# Fitting a nanobody to a helical face of ribosomal protein uL22

A surface that mixes charged and nonpolar side chains poses a double problem: a binder must cover the nonpolar parts closely while compensating polar groups for the water they lose. Here that surface was a largely helical face of large ribosomal subunit protein uL22 from Mycoplasmataceae, and the binder was a nanobody (VHH).

Target sequence: MEAKALAKNIRISSQKANLVCELIRYKTVDQAFSILDTSNKKAASLLKKVLNAAVANATENHGMLNEDLVIIKAVANEGPTIKRYRPRAKGRVDQKLKRTSHLEIVLSDDFNKKEKKITKKSKEITNGTKS

Starting nanobody: DVQLVESGGGLVQPGGSLRLSCAASGDLSRLVSMGWYRQAPGKQRELVATIPSPDMTNYADSVKGRFTISRDNAKNTVYLQMNSLRPEDTAVYYCNALVLRRGGRIERYWGQGTLVTVSS

Co-folded model of the target and the binder:
């Protein structure tokens, strides 16, 4: 099962956002929130909002309440650049470029099954790794 | 543990408005989302609205455009402004909170519910 959240036209450059996306990619939701909570970056607060929305979607629309939710996708794609102009003396204007990004987070409840063929339904006793 | 205290329910005429409030207290160290569900007599509990952050909201199609969810993070309080109320909105409204605990477990907490009756 996968659940996603997408925030479009967020006022941050994709380069800055992707640096934080790399920190949380393939982390559990718990680990990712810890990383985002301790970061001072603007992208961290923006991605935390997207992660909250993805978790809410996972629980409300997909019933994904287990503790193995993993971020399988975290990416910032370039959005439109917003041009702003400020009037200056003698008829001149300053052009300001405001980069935007589309922030996407996808969660999975079976990532460990795909990567290591490990099931979360090991009954919480053992994972059966001995031989 | 988390406690949710709802208020604002009551009797209102069709076309009227109500504002529900839900204050959260207790261990809120990682409150992921708050929201409202409702359950009409003889029906299953259904999602009404969620607010995982102040500027990211979701609504059931049946209430979109009429209900507005908002959040006061300083008070850990969520509000549901219900406008243009209809008889089919009559239900017990439950506040809901999602909390992420250490180890990654998502816990769901419910309030006691507040009755909203829309009737002439």
């Amino acid at each position: 099962m996968e659940a996603k959240a997408l925030a479009k036209n967020i006022r941050i450059s994709s380069q800055k956002a992707n640096l934080v996306c790399e920190l949380i990619r393939y982390k559990t939701v718990d680990q990712a929130f810890s990383i985002l909570d301790t970061s001072n970056k603007k992208a961290a607060s923006l991605l935390k909002k997207v992660l909250n929305a993805a978790v809410a979607n996972a629980t409300e629309n997909h019933g994904m309440l287990n503790e193995d939710l993993v971020i399988i996708k975290a990416v910032a794609n370039e959005g439109p650049t917003i041009k702003r102009y400020r009037p200056r003396a003698k008829g001149r204007v300053d052009q300001k470029l405001k980069r935007t990004s589309h922030l996407e987070i996808v969660l999975s409840d079976d990532f460990n099954k795909k990567e290591k063929k490990i099931t979360k339904k090991s009954k919480e006793i053992t994972n059966g790794t001995k031989s | 543990d988390v406690q949710l205290v709802e208020s604002g329910g009551g009797l209102v005429q069709p076309g009227g408005s109500l504002r529900l409030s839900c204050a959260a207290s207790g261990d809120l160290s990682r409150l992921v989302s708050m929201g409202w569900y409702r359950q009409a007599p003889g029906k299953q509990r259904e999602l009404v609205a969620t607010i995982p952050s102040p500027d990211m909201t979701n609504y059931a199609d049946s209430v979109k455009g009429r209900f507005t969810i908002s959040r006061d993070n300083a008070k850990n309080t969520v509000y549901l402004q219900m406008n243009s109320l209809r008889p089919e909105d009559t239900a017990v409204y439950y506040c809901n909170a999602l909390v992420l605990r250490r180890g990654g477990r998502i816990e769901r907490y419910w309030g006691q519910g507040t009755l909203v009756t829309v009737s002439s």

Numbering runs sequentially along each chain and follows no antibody scheme. The site offered nonpolar surface at target F33, A53, V55 and A56, alongside the acids D30, D37 and E60 and the base K49.

All structures were computed, and each effect came from comparing predicted interfaces, with nothing measured. Every mutant was made from, and judged against, the parent sequence, meaning the best design up to that point.

## 1. R108K

Binder R108, in CDR3, formed a salt bridge with target E60. The model suggested that R108K had little effect on recognition of the target, and the parent sequence was kept.

K108 rested against target T59 instead of bridging to E60, and binder T50, P52 and I106 lost some packing. Lysine is also long and positively charged, which may have mattered more than the exact pairing.

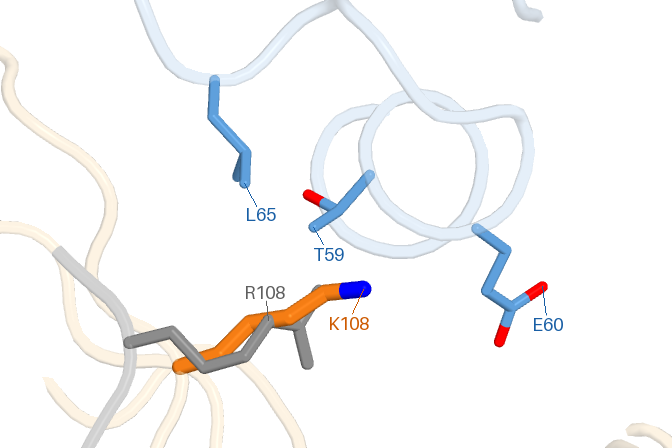
R108K is shown with the old side chain in gray, the new one in orange, and target T59, E60 and L65 in blue. Only one of the repeated predictions is pictured each time, with dashes for its possible hydrogen bonds; the discussion ignores those that don't recur across predictions.

## 2. R30H

In CDR1, binder R30 lay against target F33 and made a salt bridge with D37. With R30H, binding was expected to decrease relative to the parent sequence, so arginine stayed.

The mutant could not be placed reliably on the target. Histidine is shorter and mostly neutral, so it probably could not both cover the aromatic ring and pair with the acid.

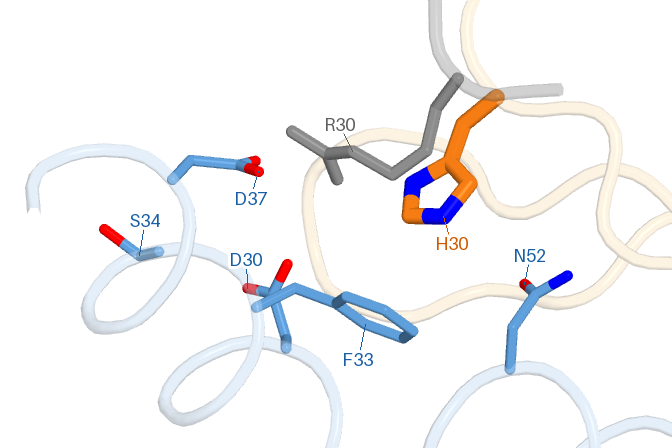
R30H is shown with target D30, F33, S34, D37 and N52.

## 3. S53N

Binder S53, in CDR2, sat against target K49. In terms of predicted binding, S53N was an improvement, and the mutant became the parent sequence.

N53 kept that contact and added a hydrogen bond to the K49 backbone, although binder P52 lost its packing with target N52. The longer amide probably reached a backbone partner that the serine hydroxyl could not.

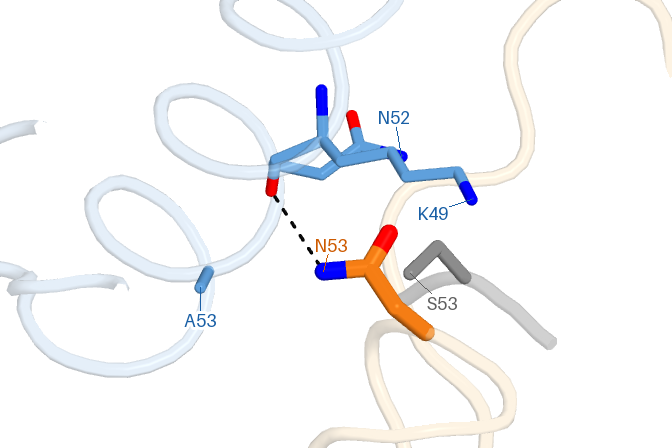
S53N is shown beside target K49, N52 and A53.

## 4. P52M+R108Y

Binder P52, in CDR2, covered target A53 and A56, while binder R108 paired with target E60. The model suggested that P52M+R108Y left affinity far lower than before, and neither replacement was kept.

No dependable arrangement of the complex emerged. Methionine may have crowded the alanines or loosened a loop braced by proline, and tyrosine removed a positive charge. Their effects could not be separated.

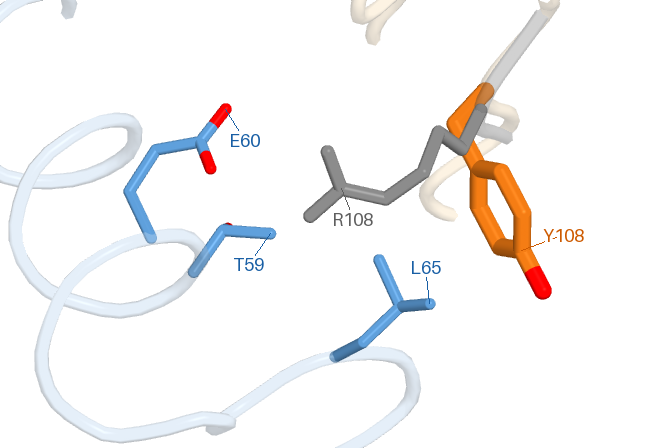
R108Y is shown near target T59, E60 and L65, with the mutant laid onto the earlier design's pose.

## 5. V32N+S33M

In CDR1, binder V32 nestled against target N52, V55 and A56, while binder S33 only grazed A56. V32N+S33M was predicted to weaken affinity greatly, and the pair was dropped.

The binding geometry was uncertain. An amide may have been costly to bury against this largely nonpolar patch, or methionine may have lacked room, but neither could be blamed alone.

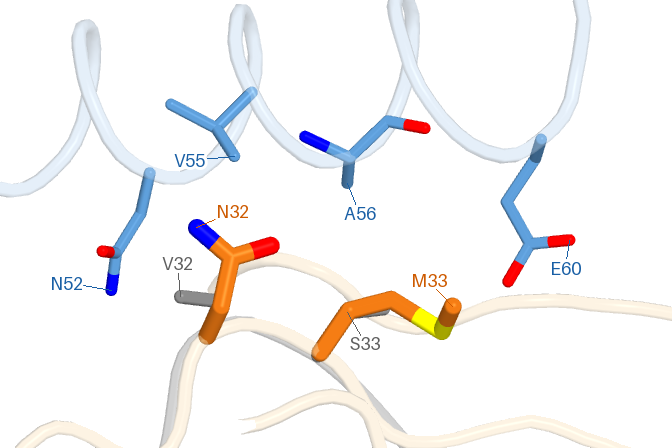
V32N+S33M is overlaid on the earlier design's pose, with target N52, V55, A56 and E60.

## 6. N96F

Binder N96, in CDR3, made only glancing contact with target E60. The binder bearing N96F far outperformed the parent sequence in the predictions and took its place.

F96 packed against E60. Relative to the parent, binder L47 also gained contact with E60, while binder P52 regained packing with target N52 and binder N53 hydrogen-bonded to that same residue. The ring probably filled space beside the glutamate's methylene groups and helped seat the neighboring interface. Even a charged residue offers some nonpolar surface.

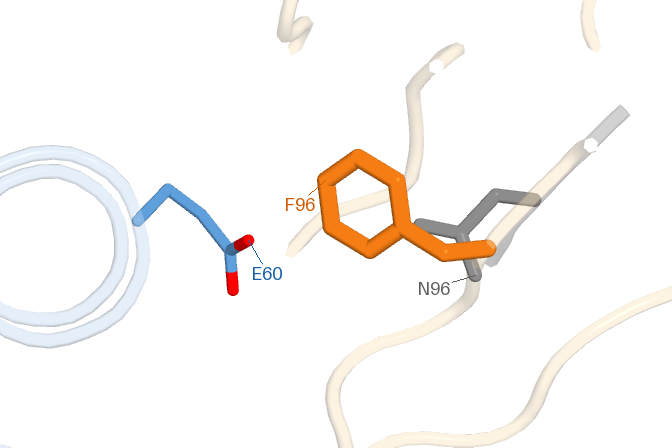
N96F is shown beside target E60.

## 7. F96H+I106V

Binder F96 lay against target E60, and binder I106, also in CDR3, touched target T59 and L65. The model suggested that F96H+I106V severely hindered recognition, so the parent sequence stood.

H96 scarcely reached E60, and V106 kept only T59. The nanobody shifted: its framework residues Y37 and L47 lost their packing with E60, its L98 moved against that glutamate, and its P52 left target N52. Losing the phenyl ring plausibly contributed, although the shorter valine could have as well.

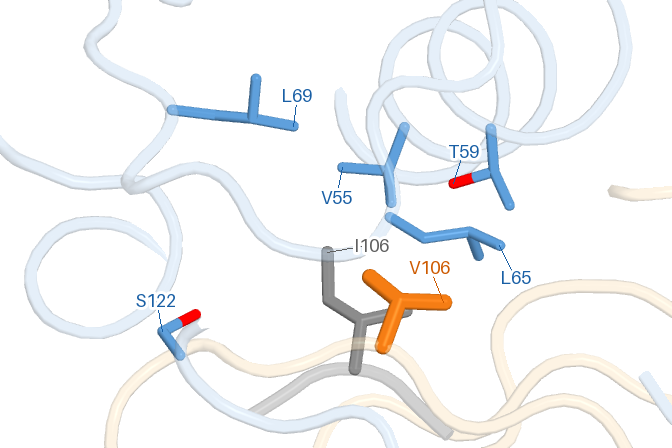
I106V is shown with target V55, T59, L65, L69 and S122.

## 8. M56L

Binder M56, in CDR2, rested on target A53. Once M56L was introduced, binding was expected to decrease, and methionine was retained.

L56 only brushed A53, and a new contact between binder R108 and target L65 did not make up the difference. Leucine is similarly hydrophobic but shorter and branched, so reach was the likely issue.

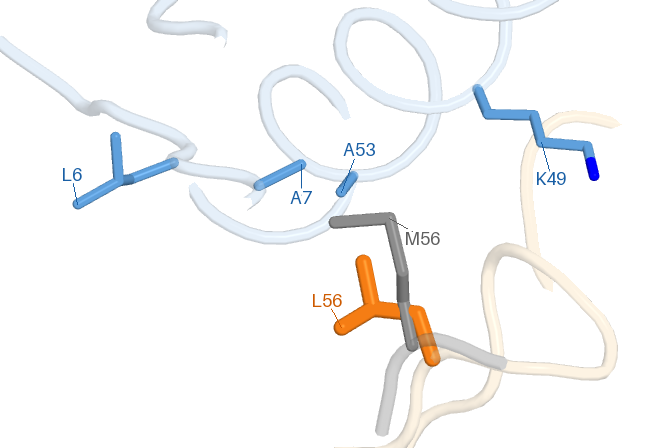
M56L is shown with target L6, A7, K49 and A53.

## 9. R105Q+I106L

In CDR3, binder R105 lay against target K123, and binder I106 against target T59 and L65. In terms of predicted binding, R105Q+I106L was a step forward, and both replacements joined the parent sequence.

Q105 lightly touched target N66, while L106 settled on target V55. Binder R108 gained contact with target L65, and binder L98 lost contact with target A56. Removing a positive charge beside a lysine may have helped, as may the nonpolar fit of leucine against valine, but neither replacement was tested alone.

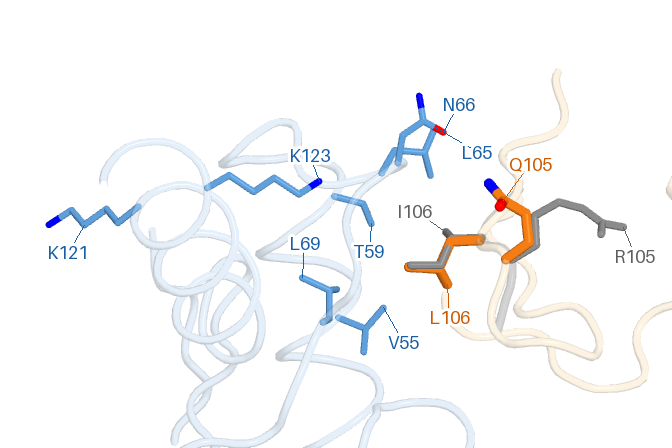
R105Q+I106L is shown with target V55, T59, L65, N66 and K123.

## 10. L31H

Binder L31, in CDR1, had no consistent contact with the target. The model suggested that L31H left affinity much lower than before, and it was discarded.

H31 had no regular partner on the target either, so contacts did not explain the loss. Leucine may have supported the loop that presented binder R30 and V32.

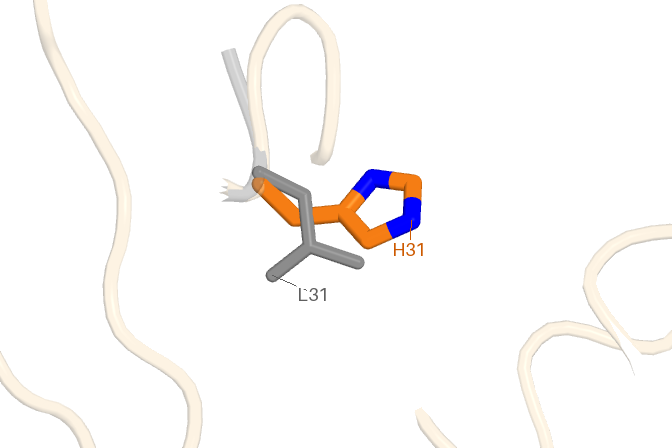
L31H is shown with the old binder laid onto the new pose and no target residue close enough to draw.

## 11. V32I

Binder V32 now contacted target N52 and V55. V32I was predicted to leave affinity essentially as it was, and valine stayed.

I32 preserved both contacts and also reached target F33. The position apparently had room for a slightly larger branched, nonpolar side chain, but the added contact brought no clear benefit.

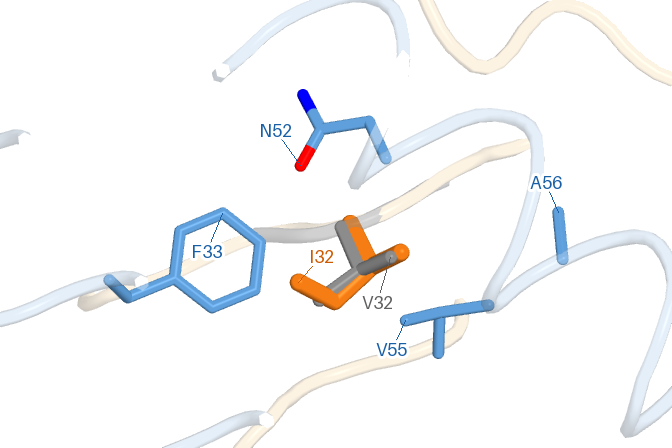
V32I is shown among target F33, N52, V55 and A56.

## 12. G103N

Binder G103, in CDR3, just skimmed target D30. The binder bearing G103N was predicted to perform like the parent sequence, which remained unchanged.

N103 found no lasting contact with the target. This part of the loop probably lay at the rim of the interface, where an amide could remain in water at little cost.

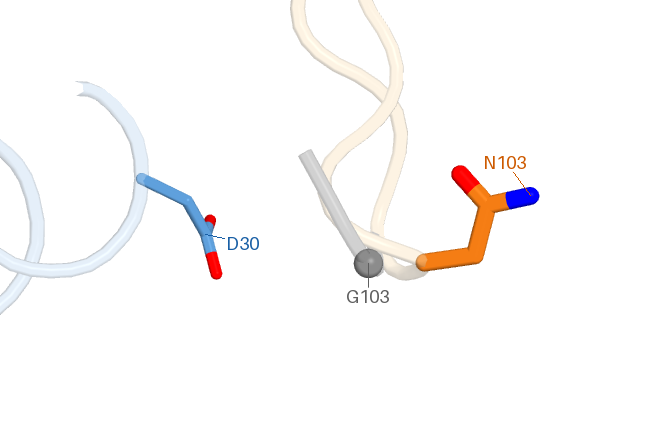
G103N is shown near target D30.

## 13. R30N+N53S

Binder R30 engaged target F33 and D37, while binder N53 lay against target K49 and hydrogen-bonded to its backbone and to target N52. With R30N+N53S, binding was expected to fall sharply, and the mutant was set aside.

N30 hydrogen-bonded to target K48 instead, and S53 made no stable contact. The nanobody shifted, with its L98 moving from target T59 to E60, its L106 moving from target V55 to N66, and its P52 leaving target A56. Mutants 2 and 3 suggested that both replacements could have contributed.

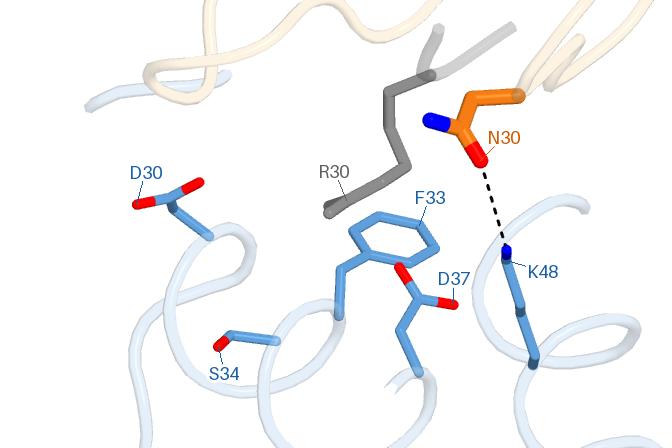
R30N is shown with target D30, F33, S34, D37 and K48.

## 14. V32Q

Binder V32 sat against target N52 and V55. In terms of modelled binding, V32Q was a large step backward and was not adopted.

The complex was too uncertain for new contacts to be assigned. Since isoleucine had been tolerated, glutamine's polarity or longer reach was a likelier cause than added volume alone.

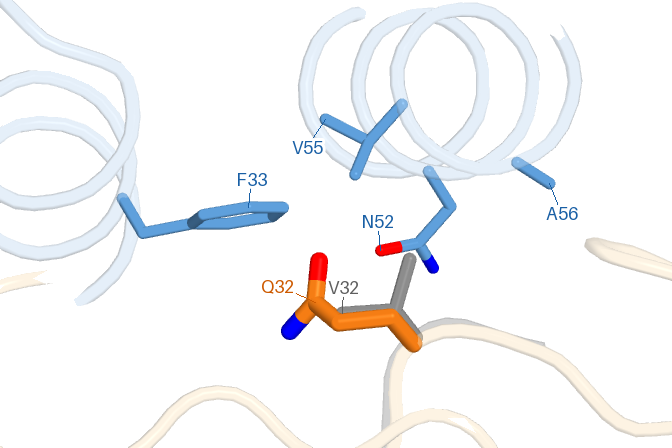
V32Q is overlaid on the earlier design's pose, with target F33, N52, V55 and A56.

## 15. R108T

Binder R108 formed its salt bridge with target E60 and leaned on target L65. The model suggested that R108T left affinity far lower than before, so arginine was retained.

No trustworthy placement was found. Lysine had been tolerated in the starting design even without the salt bridge, so the short, neutral threonine probably lacked the necessary length, charge or both.

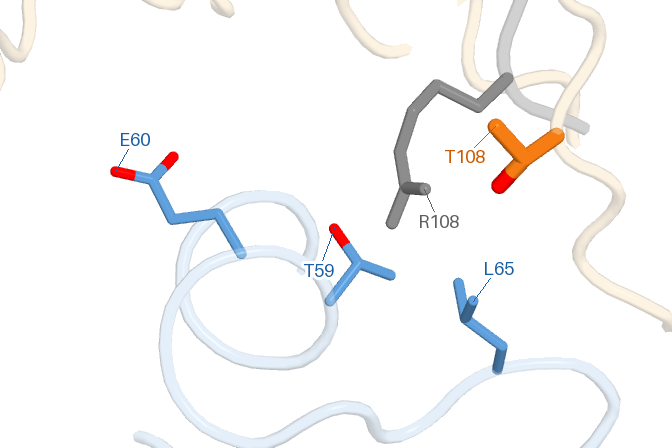
R108T is shown with target T59, E60 and L65.

## 16. L98K

Binder L98, in CDR3, covered target V55 and T59. L98K was predicted to weaken affinity severely, and leucine stayed.

The model settled on no reliable binding mode. Although target E60 was nearby, lysine probably placed a charge where close packing would strip away its water without supplying a well-positioned partner.

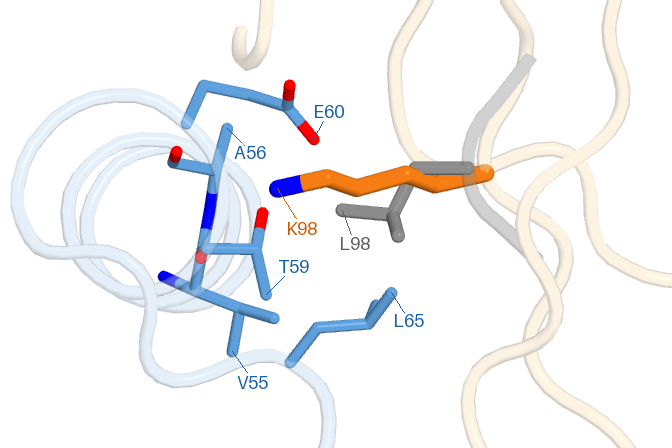
L98K is overlaid on the earlier design's pose, with target V55, A56, T59, E60 and L65.

## 17. V32A

Binder V32 touched target N52 and V55 in the parent sequence. The binder bearing V32A fell far short of that parent in the predictions and was not kept.

Its position on the target was unresolved. Alanine is nonpolar but probably too small to fill the space, suggesting that size mattered here as well as hydrophobicity.

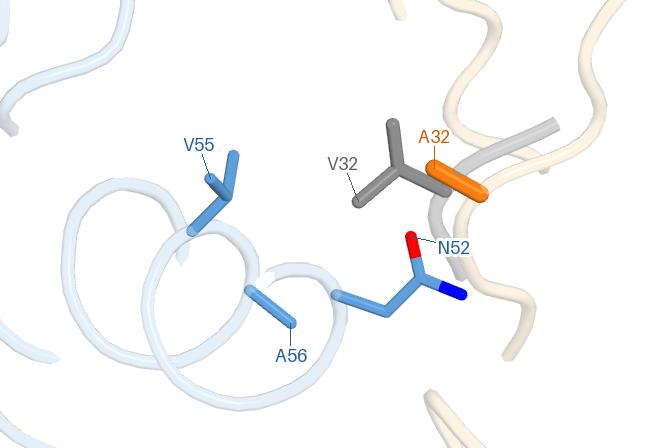
V32A is overlaid on the earlier design's pose, with target N52, V55 and A56.

## The resulting design

The best design was mutant 9, which carried S53N+N96F+R105Q+I106L relative to the start. It was predicted to bind far better than the starting nanobody, and its interface was modelled with confidence.

Final sequence: DVQLVESGGGLVQPGGSLRLSCAASGDLSRLVSMGWYRQAPGKQRELVATIPNPDMTNYADSVKGRFTISRDNAKNTVYLQMNSLRPEDTAVYYCFALVLRRGGQLERYWGQGTLVTVSS

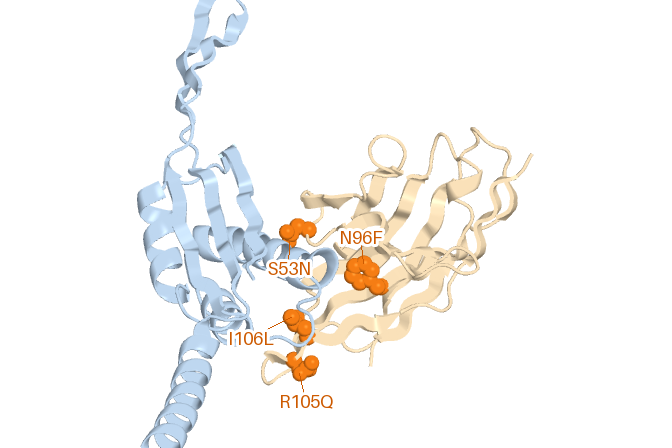
The whole final complex is shown with the target in pale blue, the binder in pale orange, and side chains that differ from the start as orange spheres.

## What this target wants from a binder

The predictions favored surrounding target E60. Binder Y37 supplied a hydrogen bond, R108 a salt bridge, and L47, T50 and F96 packing, with phenylalanine at 96 giving the largest gain. Binder position 108 appeared to need a long, positive side chain, and position 30 favored arginine, which engaged both target F33 and D37.

Along the target helix from K49 to T59, the predictions favored fitted nonpolar side chains on the binder: valine or isoleucine at 32, methionine at 56 and leucine at 98. Asparagine at 53 added hydrogen bonds, and Q105 and L106 were favored as a pair. Binder P52 and L100 also supplied packing, but neither was varied alone.

The replacements to avoid, according to the predictions, were alanine or a polar amide at binder position 32, histidine at 30 or 31, leucine at 56, lysine at 98 and threonine at 108. Contacts alone were an incomplete guide: the extra contact of binder I32 gained nothing, whereas binder L31 mattered without consistently touching the target.